# Editing a nanobody against a Bacteroides lanthionine synthetase C-like protein

The surface this nanobody covers is a patch of helices and loops on a lanthionine synthetase C-like protein from Bacteroides. It combines acidic and basic side chains, exposed backbone and a small hydrophobic area. All structures and binding effects described here come from computation, and only experiments could confirm them.

Target sequence, possibly one domain of the protein: MMNQIVLRQIADFQMLNGSFNSNLGLFNGKMGIALFFFFYAQSVHCDLYEEFAGELLDDICNNLSTHLPITFGDGLCGIGWGVEFMKRQGFIEGETDEILYEIDMRIMERDLRRISDISFETGLEGIVTYIQSRINSSRVIRNRQPYDCTYLMELETACQKADISYNLNQYDMDEVWNRVLRLFSSSFTQDEKDSWKKGLTIIGANYE

Starting nanobody: EVQLVESGGGLVQAGGSLRLSCVASGITSSSNPLAWYRQPPGNERDWVATIRLDKTRYADSVKGRFTVSRDNAKNTLYLQMNSLEPEDTATYYCWDNRRQIWGQGTLVTVSS

This is the structural model for those sequences.
């Protein structure tokens, strides 16, 4: 199959080179590469690729002490969202609460009303998307959530000022993932370093 | 709307066996993790077992005694429980991870 050959070539390149990517984020870094390998491991039934994805996640967790931005594209919100997405797919289980709570705390240190960038990749919409994912996951399993009521009121105010129509009780992870895949499709480069984005558009669309 | 319906609970003596079933309405993929949780009287729900792509994982307290399996043609998740102990007494819940839904639960009581 032509796609199997392309995916194998992507996996071969990224196995050799992906761990050297200094970007940790979802759109251009290790989180995106890890997602590719979780999907690819599932597709070819090979634990080697799952183990490599796990190594990339360990690197991300160990380097969260760096001064990462809080953005969705290549920052903390994208990393946190990636963890929530991986949990939802069953790629990972267990002890992710420490990393997610660290991300949540750093987000709550920001006054969201002072953020002028309202875009998905680098601004308020992306941050809200991550917060929605955390509230959704926490309420369903434990009927509690990590964000305090005062912060959530401030978030709603910021969304109203930015004309972002959000209901924190409405969250569709598949819709967010499809949006991410569309952004990957529109931003392909000729560089093999970004080839995992093409791989994800092939194997990461909701095949069930 | 997707629903999960558990069955097979009941009263059993210590050392005995039970098989729980969970029937999902609607189509589910083998890549969608399905899991069993249990809620002992007066306690929170605890994870018991998960199956995804025929790979299984178990809580330490049930390893070697419980087996999770699925029949994709019947959209049914099973939990075979052997060598039951009184500590296994709980309401057992089926969990669909992709859809984020619980079943209604089935009560298992293990008498000494």
């Amino acid at each position: 199959m032509m796609n199997q050959i392309v995916l194998r070539q992507i996996a071969d390149f990224q196995m050799l080179n992906g761990s050297f990517n200094s970007n940790l984020g979802l759109f251009n870094g290790k989180m995106g590469i890890a997602l590719f390998f979780f999907f690819y491991a599932q597709s070819v039934h090979c634990d080697l690729y799952e183990e490599f994805a796990g190594e990339l996640l360990d690197d991300i967790c160990n380097n969260l002490s760096t001064h990462l931005p809080i953005t969705f594209g290549d920052g903390l919100c994208g990393i946190g969202w990636g963890v929530e997405f991986m949990k939802r797919q069953g790629f990972i289980e267990g002890e992710t609460d420490e990393i997610l709570y660290e991300i949540d705390m750093r987000i709550m240190e920001r006054d969201l009303r002072r953020i002028s960038d309202i875009s998905f990749e680098t601004g308020l919409e992306g941050i809200v998307t991550y917060i929605q994912s955390r509230i959704n996951s926490s309420r369903v399993i434990r009927n509690r959530q990590p964000y305090d009521c005062t912060y959530l009121m401030e978030l709603e105010t910021a969304c109203q000022k930015a004309d972002i129509s959000y209901n924190l009780n409405q969250y569709d992870m598949d819709e967010v993932w499809n949006r991410v895949l569309r952004l990957f499709s529109s931003s392909f480069t000729q560089d093999e370093k970004d080839s995992w984005k093409k791989g994800l558009t092939i194997i990461g669309a909701n095949y069930e | 709307e997707v629903q999960l319906v558990e069955s097979g609970g009941g009263l059993v003596q210590a050392g005995g066996s039970l098989r729980l079933s969970c029937v999902a309405s609607g189509i589910t993929s083998s890549s969608n993790p399905l899991a069993w949780y249990r809620q002992p009287p007066g306690n929170e729900r605890d994870w018991v077992a998960t199956i995804r792509l025929d790979k299984t994982r178990y809580a330490d307290s049930v390893k070697g005694r419980f087996t999770v399996s699925r029949d994709n043609a019947k959209n049914t998740l099973y939990l075979q429980m052997n060598s039951l102990e009184p500590e296994d007494t709980a309401t057992y819940y089926c969990w669909d991870n992709r859809r984020q839904i619980w079943g209604q639960g089935t009560l298992v009581t293990v008498s000494s």

Numbering runs sequentially along each chain, without an antibody scheme. Every edit is made to the binder and compared with the incumbent, the best design so far.

## CDR3 and the target backbone

Step 1 is N97S, and predicted binding improves greatly. Binder N97 hydrogen bonds to the backbone of target K87 and R88 and rests against R88. Serine gives up the K87 bond but keeps both R88 contacts.

Elsewhere, binder E44 and W47 gain packing against target R142 and E93 respectively, and binder R57 gains a salt bridge to target E50. Binder R52 loses its packing with target G90, and binder R98 its salt bridge to target E208. The smaller polar side chain may let the whole binder settle more comfortably. N97S enters the incumbent.

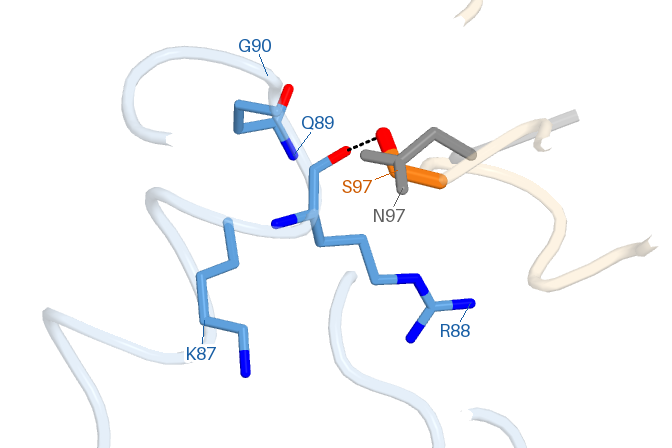
N97S beside target K87, R88, Q89 and G90, with the old side chain in gray, the new one in orange and target residues in blue. Each close-up shows one of several predicted models, with close polar atoms joined by dashes; only those that persist from model to model count as bonds in the text.

Step 2, Q100D, makes the design much less likely to bind, by the model. Binder Q100 lies against target R88, but with aspartate the binder cannot be placed reliably. An acid near an arginine looks attractive, yet this edit also shortens the side chain, and either change could be responsible.

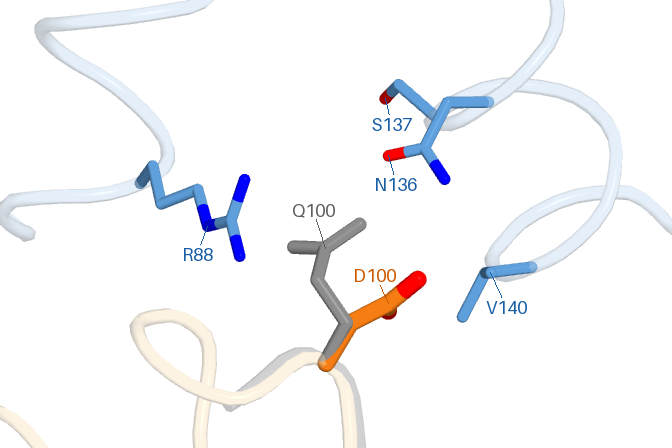
Q100D laid onto the earlier design's pose, near target R88, N136, S137 and V140.

With R98S in step 3, predicted binding falls sharply. Binder R98 hydrogen bonds to target R88 through its own backbone, and the variant has no dependable binding arrangement. Serine could in principle make the same bonds, so they do not explain the loss. Arginine may support the loop's shape or complement nearby acidic residues.

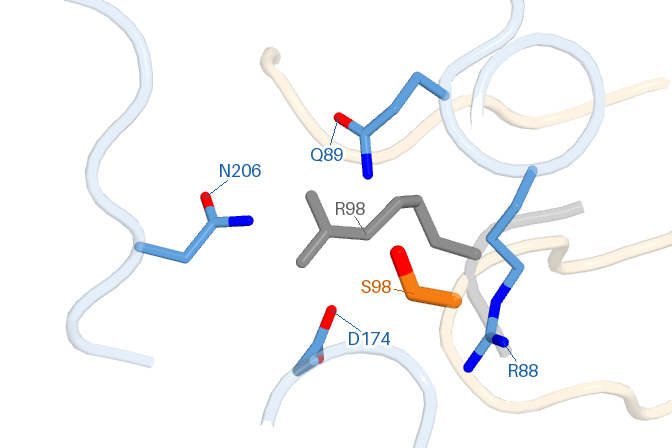
R98S with target R88, Q89, D174 and N206.

## The edges of CDR1 and CDR2

Step 4 brings S29T, and predicted binding is improved. Binder S29 in CDR1 has no lasting contact with the target, while threonine just grazes target E208. Binder K55 also gains packing against target E50. These small changes hardly explain the gain, though threonine's branched side chain might steady the loop. S29T is carried forward.

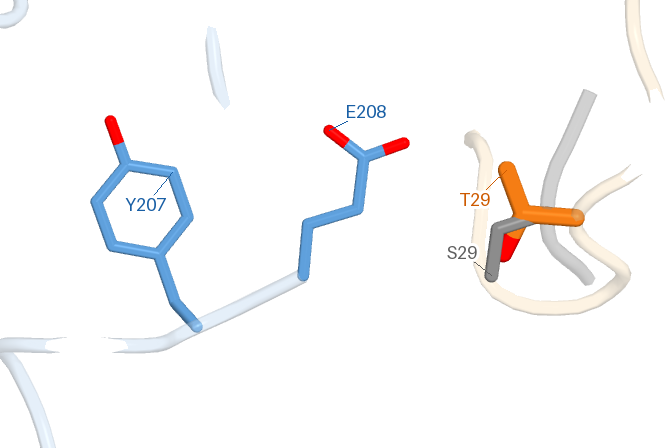
S29T near target Y207 and E208.

D54T, in step 5, leaves the design far less likely to bind, by the model. Binder D54 in CDR2 makes no consistent target contact. Threonine meets target F38 and forms a backbone-to-backbone hydrogen bond with target E93, but the binder now sits in a different pose. Aspartate may help maintain the CDR2 turn, so a residue without contacts is not necessarily free to change.

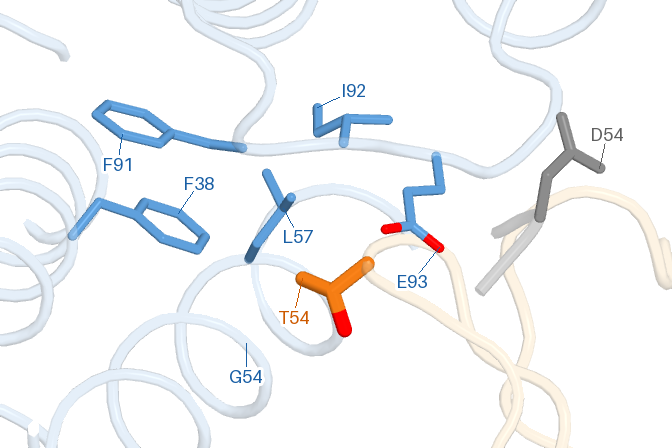
D54T with the old binder laid onto the new pose, among target F38, G54, L57, F91, I92 and E93.

## Along CDR3

In step 6, Q100E strongly reduces predicted binding. Binder Q100 now lies against both target R88 and V140. Glutamate keeps V140 and adds a hydrogen bond to target N136, but leaves R88.

Binder E44 and R45 lose their salt bridge and backbone hydrogen bond to target R142, and the backbone of binder S97 loses a bond to target R88. New packing of binder R57 with target E93, and of binder W102 with target I141, does not compensate. Since glutamate matches glutamine in length, charge or the loss of the amide's hydrogen bond donor is the likely problem.

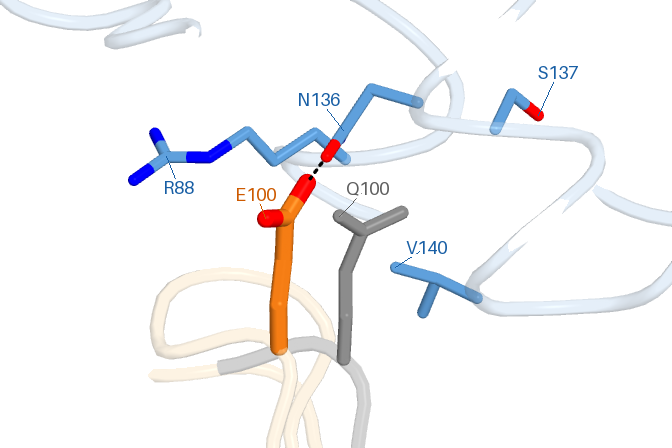
Q100E among target R88, N136, S137 and V140.

Step 7 tries W95Y, and the design is more likely to bind, by the model. Binder W95 covers the hydrophobic pair of target V140 and I141, and tyrosine does the same. Binder Q100 also gains a hydrogen bond to target N136. A single six-membered ring appears sufficient and may leave its neighbours more room. The incumbent takes on W95Y.

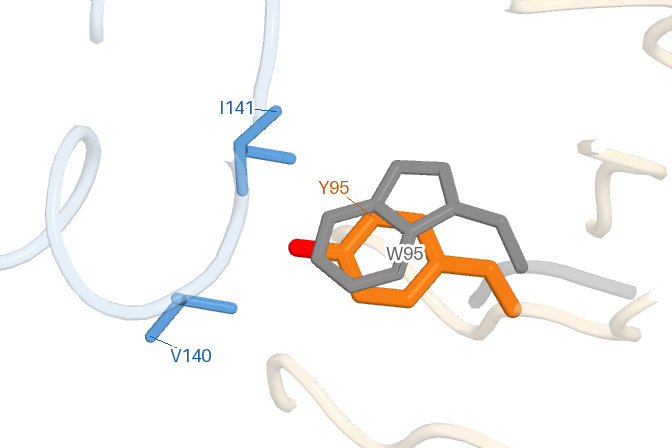
W95Y against target V140 and I141.

Step 8 makes Y95H, and predicted binding drops steeply. Where binder Y95 covers target V140 and I141, histidine yields no trustworthy complex. Its ring is smaller and more polar than those of tyrosine and tryptophan, and probably makes a poor partner for two aliphatic side chains.

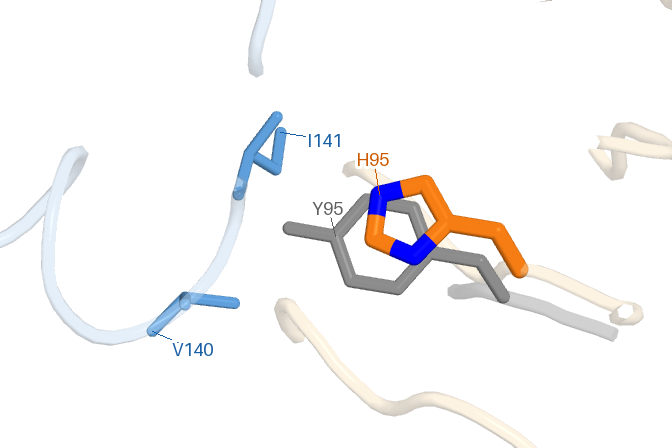
Y95H with target V140 and I141.

S97R follows in step 9, with predicted binding greatly reduced. Binder S97 nestles against target R88 and makes two hydrogen bonds with it. Arginine abandons these for a salt bridge to target E93.

Binder R57 loses its own salt bridge to that glutamate, now only resting against it, and binder R98 loses its backbone-to-backbone bond with target R88. Binder Y37 gains contact with target I141. The long side chain seems to take over an existing partner while loosening CDR3.

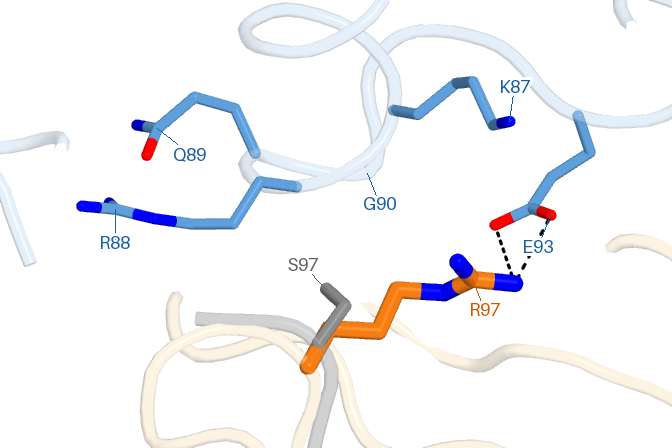
S97R with target K87, R88, Q89, G90 and E93.

Step 10 applies Q100E to the incumbent carrying Y95, and predicted binding is again much reduced. Binder Q100 already bonds to target N136, so glutamate adds nothing. It keeps N136 and target V140 but loses target R88. Once more, binder E44 and R45 lose their bonds to target R142, and the backbone of binder S97 its bond to target R88. The penalty thus appears with either aromatic residue at binder position 95.

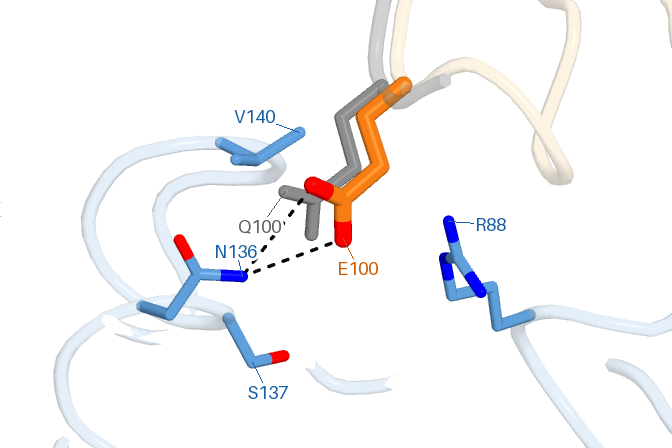
Q100E beside target R88, N136, S137 and V140.

## The three loops across the site

After L53Y in step 11, predicted binding is essentially unchanged. Binder L53 in CDR2 leans against target Q42, and tyrosine does likewise. The larger ring finds no additional partner, which suggests spare room with little to gain from filling it. The incumbent keeps leucine.

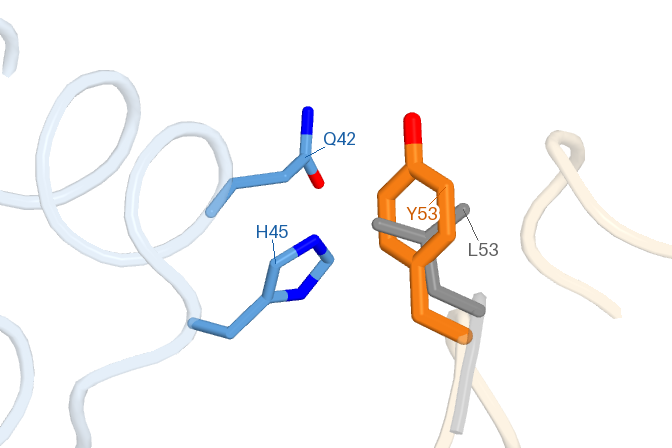
L53Y near target Q42 and H45.

Step 12, Q100N, gives a design far less likely to bind, by the model. Binder Q100 touches target R88 and V140 while bonding to target N136. With asparagine, the binder's placement becomes uncertain. The amide is retained on a chain one carbon shorter, so reach seems to matter. Together with the aspartate and glutamate results, this suggests a need for both length and a neutral amide.

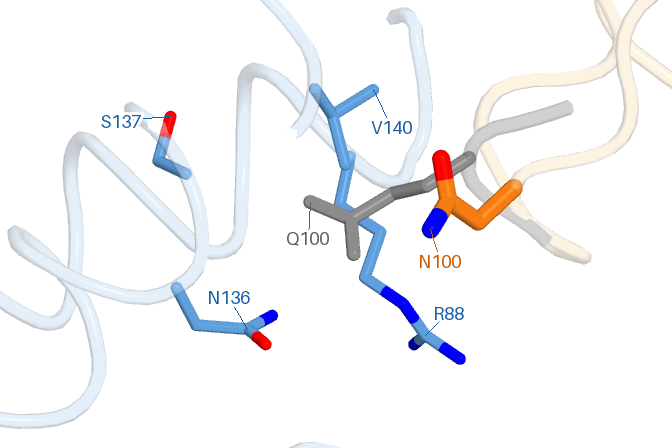
Q100N with target R88, N136, S137 and V140.

R57F in step 13 reduces predicted binding. Binder R57 in CDR2 forms salt bridges with target E50 and E93 and a hydrogen bond to the backbone of target G90. Phenylalanine can make none of these and only brushes E50.

Binder S97 gains a bond to the backbone of target K87, but binder P33 loses contact with target Q89, and binder R52 its bond to target Q42. This acidic region appears better served by a positive hydrogen bond donor than by a nonpolar ring.

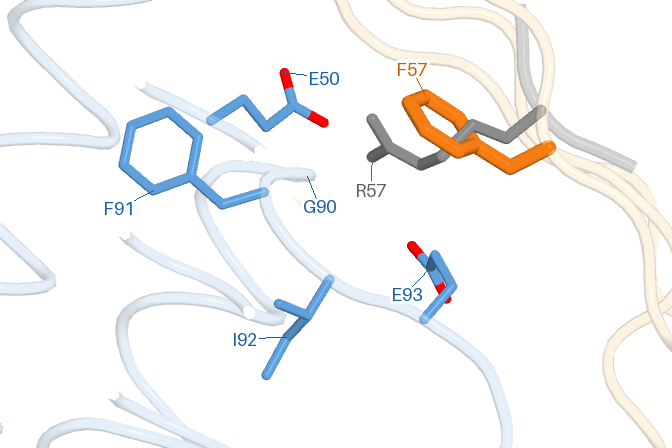
R57F with target E50, G90, F91, I92 and E93.

For P33L in step 14, the reduction in predicted binding is large. Binder P33 in CDR1 fits against target Q89 and G90, whereas leucine keeps only G90. Binder L53 loses target Q42, and binder S97 loses its packing with target R88 and its bond to that residue's backbone. A compact, rigid proline probably allows a close approach that leucine obstructs.

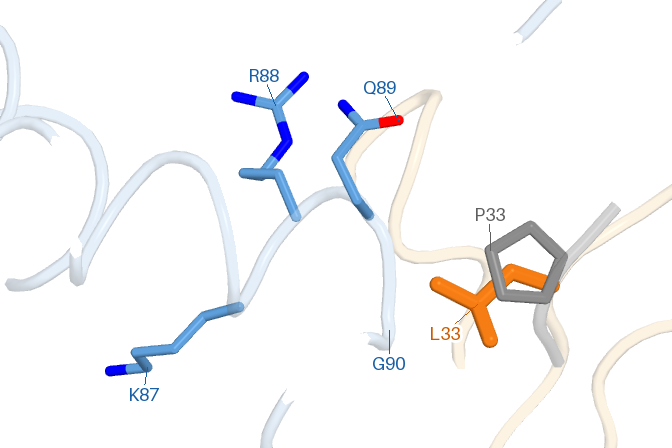
P33L beside target K87, R88, Q89 and G90.

Step 15 introduces K55R, and predicted binding stays about level. Binder K55 in CDR2 forms a salt bridge with target D47, while arginine instead lies against and pairs with target E50. Binder S97 also gains a bond to the backbone of target K87. Trading one acidic partner for another seems an even exchange, and lysine stays.

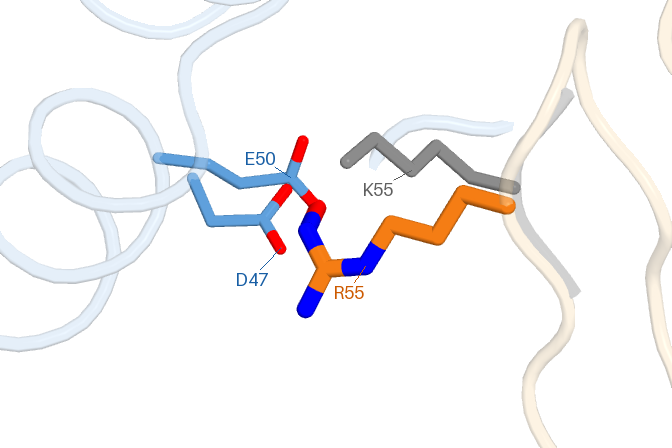
K55R with target D47 and E50.

L53T in step 16 makes little difference to predicted binding. Leucine's packing against target Q42 gives way to faint contact with Q42 and target H45. With both a larger and a smaller residue tolerated, binder position 53 appears to contribute little. The edit is not adopted.

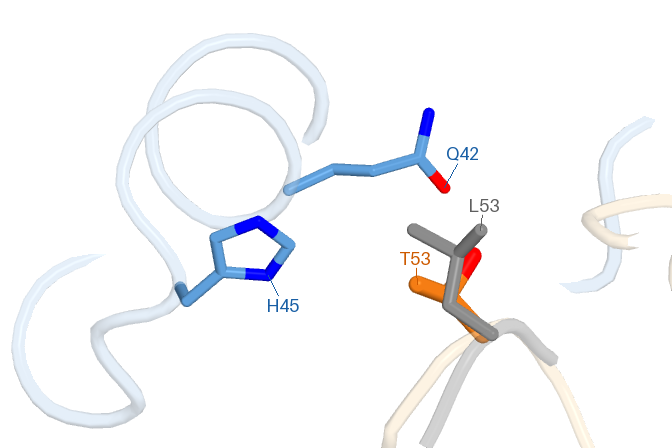
L53T beside target Q42 and H45.

Step 17 is S97F, and the design becomes much less likely to bind, by the model. Phenylalanine keeps the bond from the binder backbone to target R88, still lies against R88 and also reaches target G90. However, serine's bond to the R88 backbone disappears, as does the salt bridge between binder E44 and target R144. As with arginine, added bulk seems to cost more than the new contact returns.

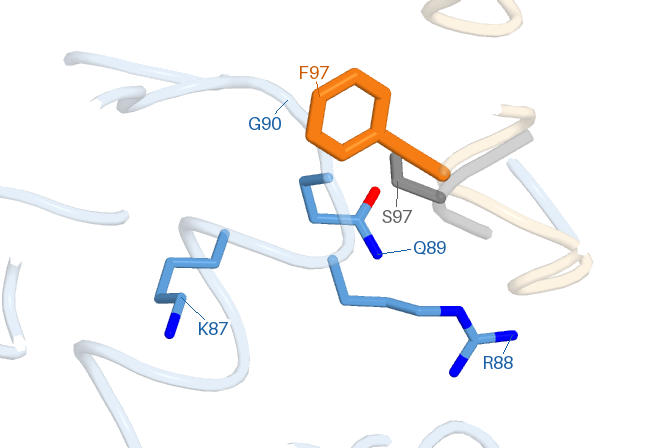
S97F among target K87, R88, Q89 and G90.

## The whole interface

The best design overall carries S29T, W95Y and N97S. Its predicted binding is greatly improved over the start, and its interface is modelled with confidence.

Final nanobody: EVQLVESGGGLVQAGGSLRLSCVASGITTSSNPLAWYRQPPGNERDWVATIRLDKTRYADSVKGRFTVSRDNAKNTLYLQMNSLEPEDTATYYCYDSRRQIWGQGTLVTVSS

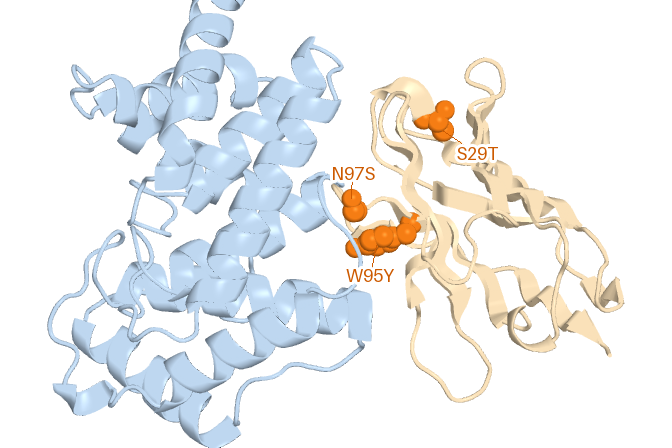
The whole final complex, with the target in pale blue, the binder in pale orange and side chains that differ from the start as orange spheres.

The predictions favor a close fit along target R88 to G90, with proline at binder position 33, a small polar serine at 97 and arginine retained at 98. Target V140 and I141 are best covered by a large aromatic residue at binder position 95, preferably tyrosine. Binder position 100 favors glutamine, which spans target R88, N136 and V140.

Target D47, E50 and E93 are matched by positive CDR2 side chains: arginine at 57, lysine or arginine at 55, and the unedited R52. The framework, also unedited, adds contacts, with binder E44 pairing with target R142 and R144, W47 meeting target E93, and W102 meeting target I141. Threonine is favored at binder position 29, and position 53 is permissive.

By the model, the changes to avoid in the binder are bulk at 33 or 97, histidine at 95, serine at 98, an acid or shorter amide at 100, a nonpolar ring at 57, and threonine in place of D54.